# Mutating a minibinder against a nucleotidyltransferase domain

The target is a polymerase beta nucleotidyltransferase domain-containing protein from Bacillota.

Target sequence: MVLDISDIYAEIKNIAAKYENIQKVMLFGSRARGDNREKSDIDIAVFPKECPFEQEAAFWLEIEDIDTLLKFDIAVINEDTERELIENIERDGVLLYGQDQKKV

Starting minibinder: QQQQQSLIKKIRKIILFYAFNIFKALMRKIKEEAKRSKDKEKMRRRKRELRNTMKAIFDELMNQ

Predicted structure:
Amino acid sequence: MVLDISDIYAEIKNIAAKYENIQKVMLFGSRARGDNREKSDIDIAVFPKECPFEQEAAFWLEIEDIDTLLKFDIAVINEDTERELIENIERDGVLLYGQDQKKV
Amino acid sequence: QQQQQSLIKKIRKIILFYAFNIFKALMRKIKEEAKRSKDKEKMRRRKRELRNTMKAIFDELMNQ
Repeated sequence: MVLDISDIYAEIKNIAAKYENIQKVMLFGSRARGDNREKSDIDIAVFPKECPFEQEAAFWLEIEDIDTLLKFDIAVINEDTERELIENIERDGVLLYGQDQKKV
Repeated sequence: QQQQQSLIKKIRKIILFYAFNIFKALMRKIKEEAKRSKDKEKMRRRKRELRNTMKAIFDELMNQ
């Protein structure tokens, strides 16, 4: 069985919600811009509340449990992240998951 | 001793870091092979086996 891309995004959201230290997850790159190919990577940026992101390995393992052969490119955002990448995410990024959505 | 327990925790994190990077590289290789493979179920099984192996190592290192 092959998951639709929208199912994969929903799985990413469900996984991210398990992690208190994940503030938000943004889709970026060609899929966020809409100029991707069918087999393009899934580029996601993870914004932790605290660095280093000690749960990165656990998160990665759950992401890789998603039933797809598409490649995930996971960028953990911190103070050392290239400014150009941050600007690209701010410009083109699509929110997949966020804790700060005023849903108390 | 507190110093010995702190050192053990540091060593566990170092081992996890290297294991994590190795498994990331292996997973990438499996997914690159999957682009060329006709047997997608075999590639999914290899992916699951690798993911399960890393999970077992992670659980051992994080569980005391």

All structures and outcomes described here are computed predictions, and none has been measured in an experiment.

## Trial 1: K24A

We try K24A, and predicted binding drops relative to the starting minibinder. Lys24, on the binder's first helix, rests against the target's Trp60, whereas the alanine variant cannot be placed on the target with confidence. Lysine has a long hydrocarbon stem that can cover an aromatic ring, and alanine is probably too short to do so. The starting sequence remains the working design.

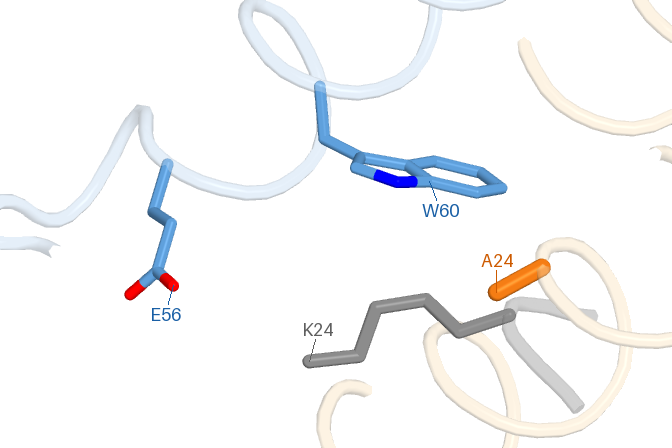
K24A is shown with target Glu56 and Trp60, with the old side chain in gray, the new one in orange and target residues in blue. Each close-up shows one of several predicted models, with close polar atoms joined by dashes; the text follows the consensus of the predictions, so the two can differ.

## Trial 2: Q4N+R12N+N21Q+A25K

With Q4N+R12N+N21Q+A25K, predicted affinity goes down. All four positions lie on the binder's first helix, and none has a lasting target contact beforehand. The variant has no reliable bound structure, so the contacts neither explain the loss nor single out a mutation. The set is dropped.

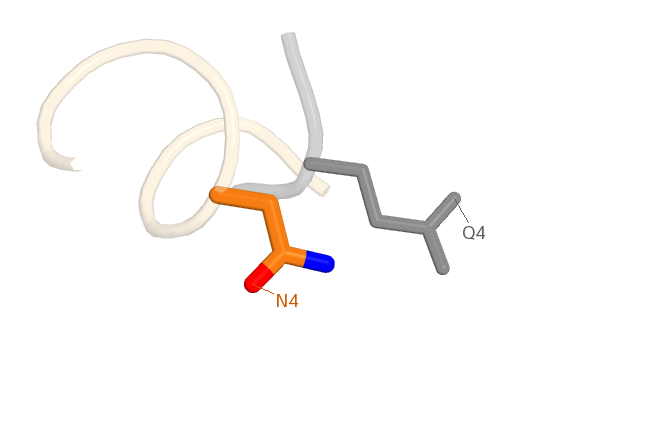
Q4N is shown, with no target residue near enough to draw.

## Trial 3: K47R

K47R gives a worse predicted binder. Lys47, on the binder's second helix, hydrogen-bonds to the backbone of target Glu64 and Ile66. Arginine keeps the positive charge, yet the binder's placement becomes uncertain. Its broad, flat tip may fit these backbone groups less well than lysine's compact one. Lys47 stays.

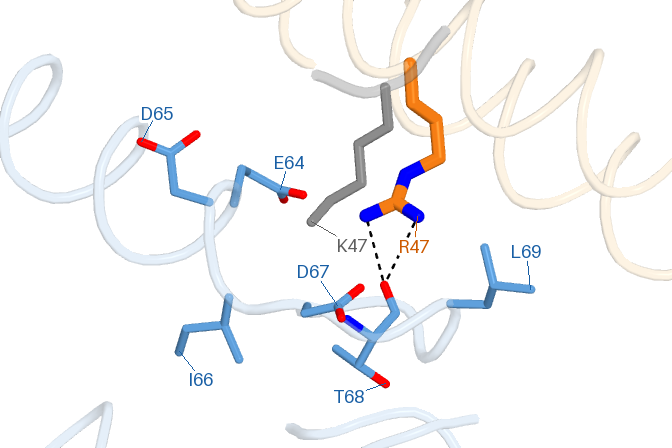
K47R is shown beside the target stretch from Glu64 to Leu69.

## Trial 4: E32R

The E32R variant is predicted to underperform the working design. Glu32, on the binder's first helix, forms a salt bridge with target Lys71. Reversing the charge plausibly turns attraction into repulsion, although the variant's complex is too uncertain to confirm this. The mutation is discarded.

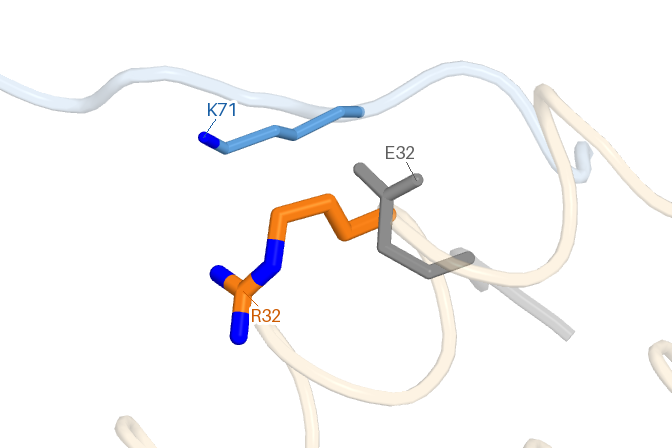
E32R is shown with target Lys71.

## Trial 5: K24N

The binder with K24N is a weaker predicted hit than the working design. As with alanine, no dependable arrangement emerges once Lys24 is taken from target Trp60. Asparagine is short and polar, which supports the idea that this ring needs a sizeable nonpolar surface against it. Lys24 is retained.

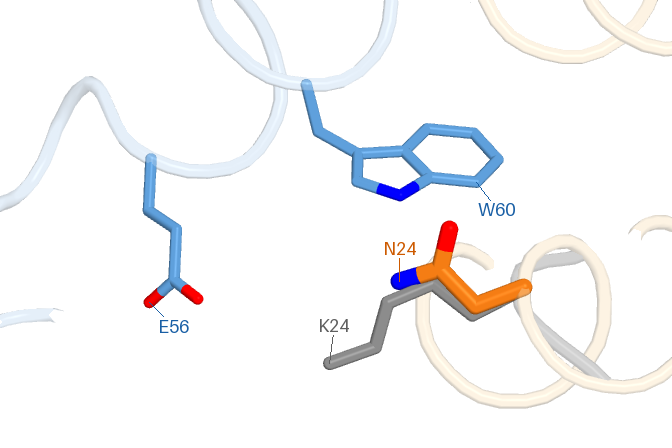
K24N is overlaid on the earlier design's pose, beside target Glu56 and Trp60.

## Trial 6: F20R+M27H+A34L+R44K

There is reason to expect that F20R+M27H+A34L+R44K weakens binding. On the binder's first helix, Phe20 lies against target Glu56, Ala57 and Trp60, Met27 against Trp60, and Ala34 against Leu69. On its second, Arg44 touches target Leu69 and forms a salt bridge with Asp67.

The variant yields no trustworthy complex. Surrounding Trp60 with more polar side chains could be costly, but the four effects cannot be separated. None is carried forward.

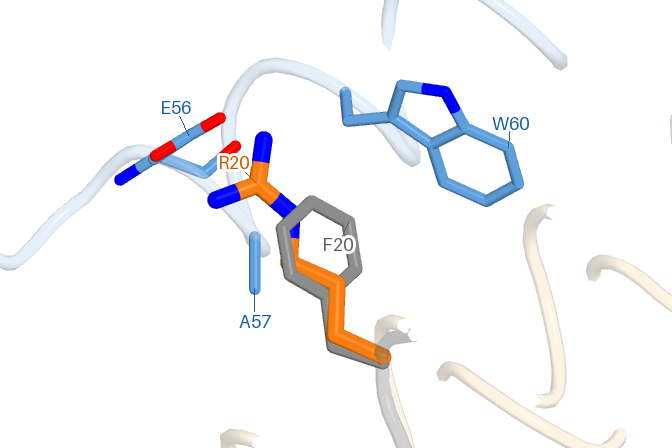
F20R is overlaid on the earlier design's pose, beside target Glu56, Ala57 and Trp60.

## Trial 7: F23V

We try F23V, and modelled binding holds about steady. Phe23, on the binder's first helix, only grazes target Trp60, and valine instead grazes Leu61 as the binder shifts. Binder Phe20 trades target Glu56 for Phe53 and Leu61, and Lys35 reaches target Leu69. Meanwhile, Lys31 leaves target Lys71, and Lys47 loses its hydrogen bond to target Ile66. These changes seem to cancel, and the working design is unchanged.

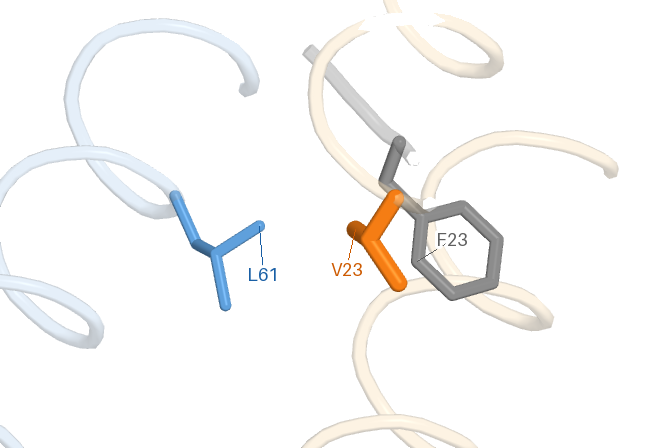
F23V is shown with target Leu61.

## Trial 8: F20S

With F20S, predicted affinity falls. The binder's Phe20 ring spans target Glu56, Ala57 and Trp60, and with serine the binder has no convincing placement. A small hydroxyl side chain probably leaves that patch uncovered. Unlike trial 6, this trial isolates position 20, suggesting that its nonpolar bulk matters. Phe20 stays.

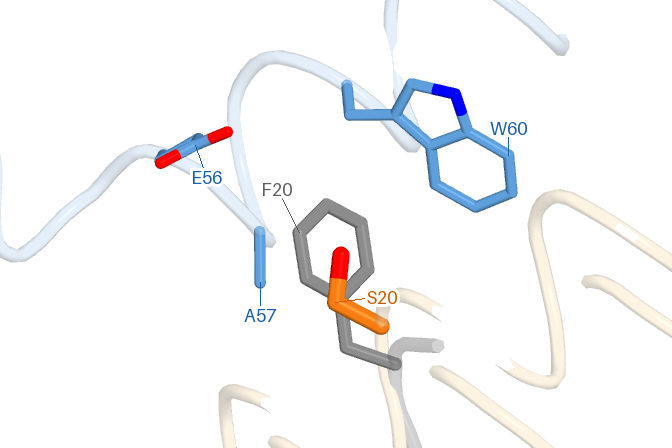
F20S is shown with target Glu56, Ala57 and Trp60.

## Trial 9: R48P

R48P makes for a worse binder in the prediction. Arg48 has no consistent target contact, yet the variant's binding geometry is unresolved. Proline lacks the backbone NH that a helix relies on, so it may distort the binder's second helix right beside Lys47. The mutation is rejected.

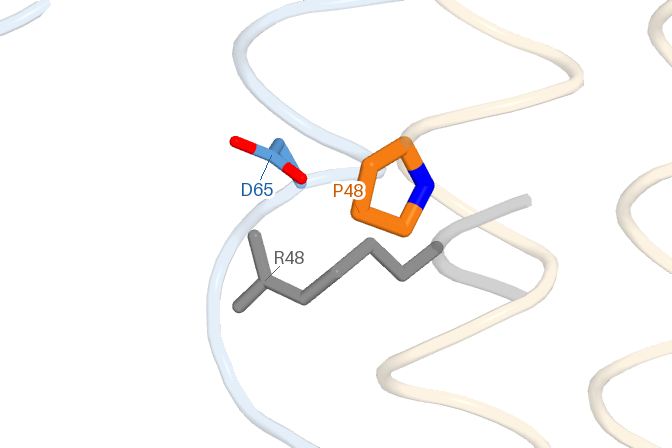
R48P is shown with target Asp65.

## Trial 10: K24I

The K24I variant's predicted binding roughly parallels that of the working design. Isoleucine keeps lysine's contact with target Trp60 and adds Leu61. The binder shifts, its Arg28 forming a salt bridge with target Glu64 while its Lys40 and Arg44 settle against Asp67. In exchange, binder Phe20, Met27 and Lys31 lose touch with target Glu56, Trp60 and Lys71, respectively.

Read alongside alanine and asparagine, this suggests that position 24 needs hydrocarbon surface more than positive charge. With no clear gain, lysine stays.

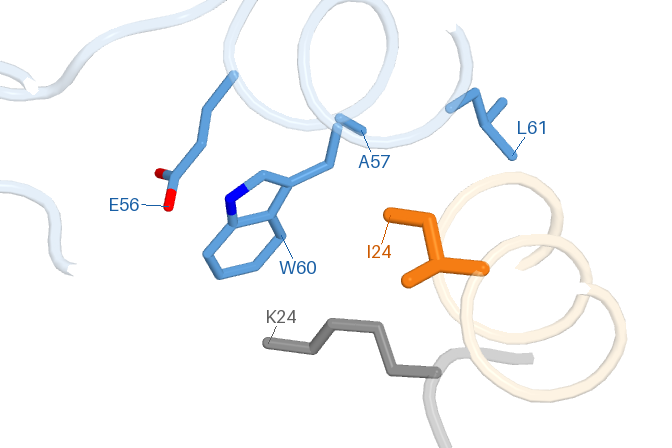
K24I is shown with target Glu56, Ala57, Trp60 and Leu61.

## Trial 11: F58Y

The binder with F58Y is a stronger predicted hit than the working design. On the binder's second helix, tyrosine preserves phenylalanine's packing against target Ala57, Ala58 and Leu61 and adds a hydrogen bond to the Glu54 backbone. Binder Leu16 and Phe17 now reach target Phe53, and Leu16 also meets Glu54, although Phe20 loses target Glu56 and Met27 loses Trp60.

The likely benefit is an added polar anchor that leaves the ring's packing intact. F58Y joins the working design.

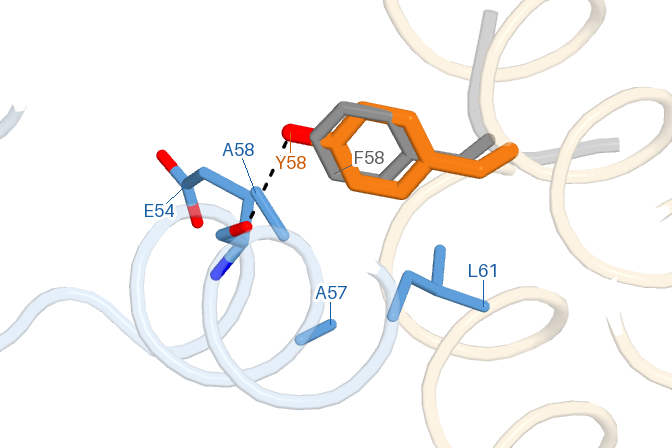
F58Y is shown with target Glu54, Ala57, Ala58 and Leu61.

## Trial 12: K31L

There is reason to expect that K31L makes binding much stronger. Lys31, on the binder's first helix, has a salt bridge to target Glu64, a hydrogen bond to the Leu70 backbone and contact with Lys71. Leucine gives up the polar bonds and nestles against Leu69 and Lys71. Elsewhere, binder Lys35 gains a backbone hydrogen bond with target Lys39, Lys47 leans on target Glu64, and Glu32 comes close to the target's like-charged Asp41.

Polar bonds do not always repay the cost of taking a charge out of water. This target loop probably prefers a nonpolar neighbor, especially beside its positive Lys71. K31L is carried forward with F58Y.

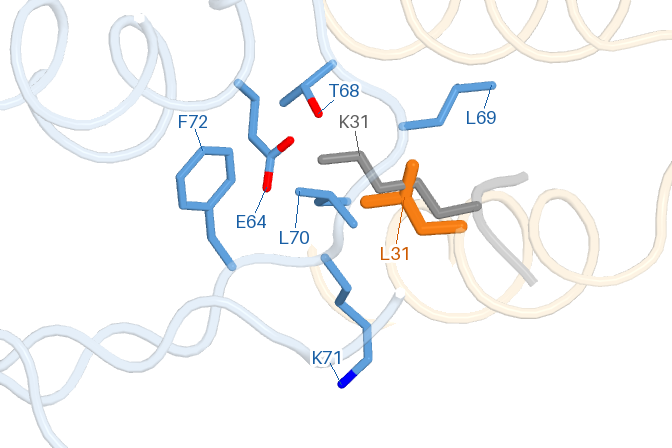
K31L is shown with target Glu64 and Thr68 through Phe72.

## Trial 13: E60F

We try E60F, and predicted binding drops sharply. Neither glutamate nor phenylalanine at this position on the binder's second helix makes a persistent target contact, so the contacts offer no explanation. An exposed aromatic ring might disturb the binder itself, but that is conjecture. Glu60 stays.

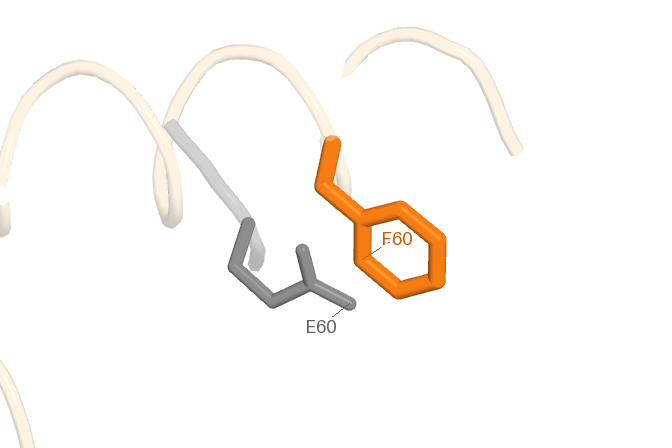
E60F is shown, with no target residue within drawing range.

## Trial 14: R51Q

With R51Q, predicted affinity falls steeply. Arg51, on the binder's second helix, hydrogen-bonds to the target's Leu61 backbone, lies along Leu61, Glu64 and Asp65, and forms a salt bridge with Asp65. Glutamine keeps everything except that bridge, which points to the charge as the important feature. Binder Lys55 picks up a bridge to Asp65, apparently without compensating, and Met27 loses contact with target Glu64. Arg51 is retained.

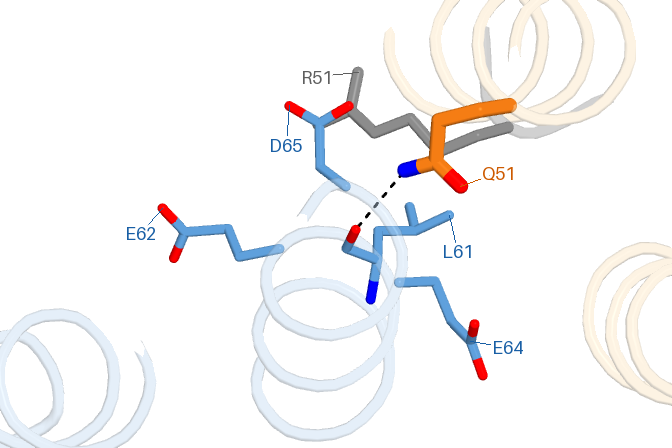
R51Q is shown with target Leu61, Glu62, Glu64 and Asp65.

## Trial 15: K24E

K24E gives a far worse predicted binder. It replaces the lysine lying on target Trp60, and no well-defined complex results. Glutamate offers less nonpolar surface than lysine or isoleucine, and its negative charge may also repel the target's nearby Glu56. The working design keeps Lys24.

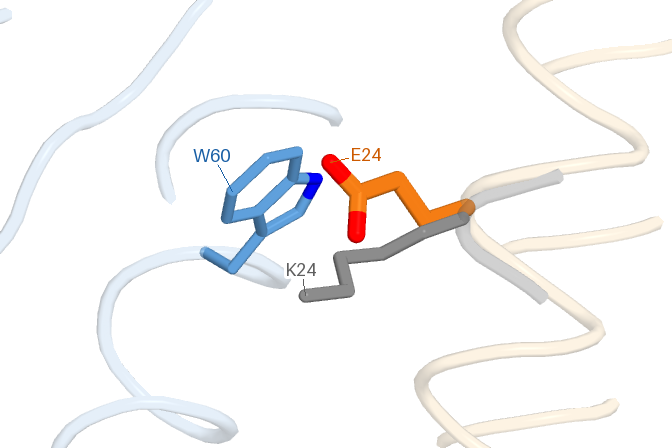
K24E is overlaid on the earlier design's pose, beside target Trp60.

## Trial 16: S6Q+R12N+L31M+K38P

The S6Q+R12N+L31M+K38P variant is predicted to outperform the working design. Binder positions 6 and 12, on the first helix, and 38, in the loop, have no sustained target contact before or after. Met31 keeps leucine's packing against target Leu69 and Lys71, while binder Ala34 loses Leu69.

The contacts do not account for the gain. Flexible methionine might fit better, or proline might stiffen the loop, but no single mutation can be credited. All four are carried forward.

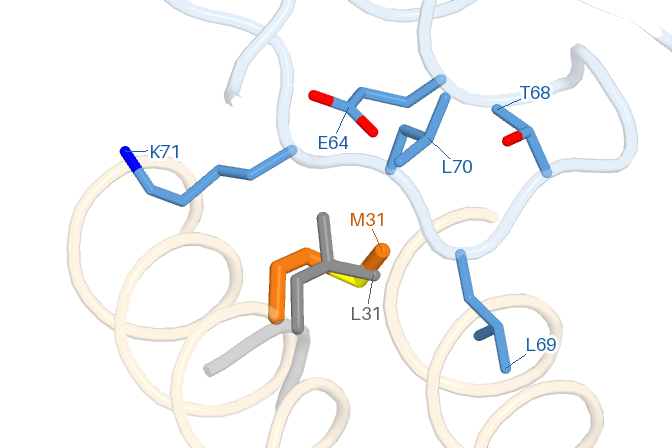
L31M is shown with target Glu64 and Thr68 through Lys71.

## Trial 17: K13N

The binder with K13N is predicted to be comparable to the working design. Lys13, on the binder's first helix, forms a salt bridge with target Glu54. Asparagine makes no regular contact, while binder Leu16 gains one with target Ala57. Either the bridge contributes little or the new packing offsets its loss. K13N is not adopted.

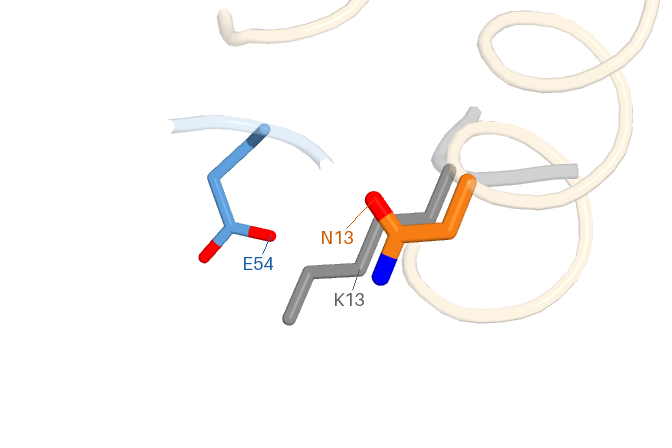
K13N is shown with target Glu54.

## The final design

The best design comes from trial 16. It carries S6Q+R12N+K31M+K38P+F58Y relative to the starting minibinder and is predicted to bind far better, with a confidently modelled interface.

Final sequence: QQQQQQLIKKINKIILFYAFNIFKALMRKIMEEAKRSPDKEKMRRRKRELRNTMKAIYDELMNQ

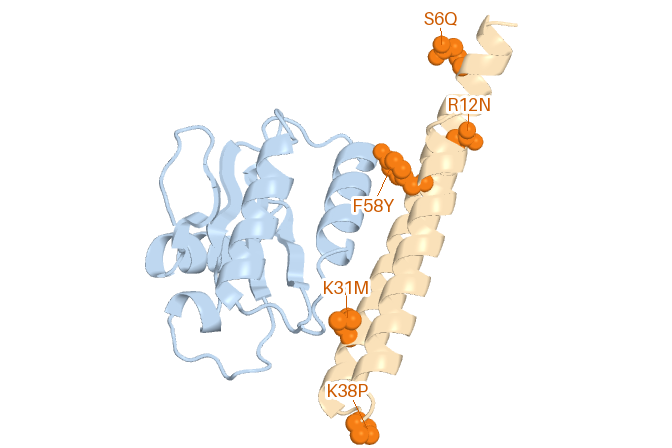
The whole final complex is shown with the target in pale blue, the binder in pale orange and side chains that differ from the start as orange spheres.

## What this target wants from a binder

Along the target helix bearing Phe53, Ala57, Trp60 and Leu61, the predictions favor substantial nonpolar side chains. Binder position 20 suits phenylalanine, position 24 needs the hydrocarbon surface of lysine or isoleucine, and position 58 prefers tyrosine, which also bonds to the target's Glu54 backbone. Binder Leu16, Phe17, Met27 and Met54 add to this packing. At the target's Leu69 and Lys71, binder position 31 does better with leucine or methionine than with lysine.

The predictions also favor keeping particular binder charges: Arg51 opposite target Asp65, and Lys47 against the backbone of target Glu64, Ile66 and Thr68. Binder Arg44 pairs with target Asp67 but is never changed alone, and the Lys13 bridge appears dispensable.

They argue against serine at binder position 20, small or acidic residues at 24, arginine at 32 or 47, and loss of the charge at 51. Proline at 48 and phenylalanine at 60 are also disfavored, even though neither replaces a residue that holds the target.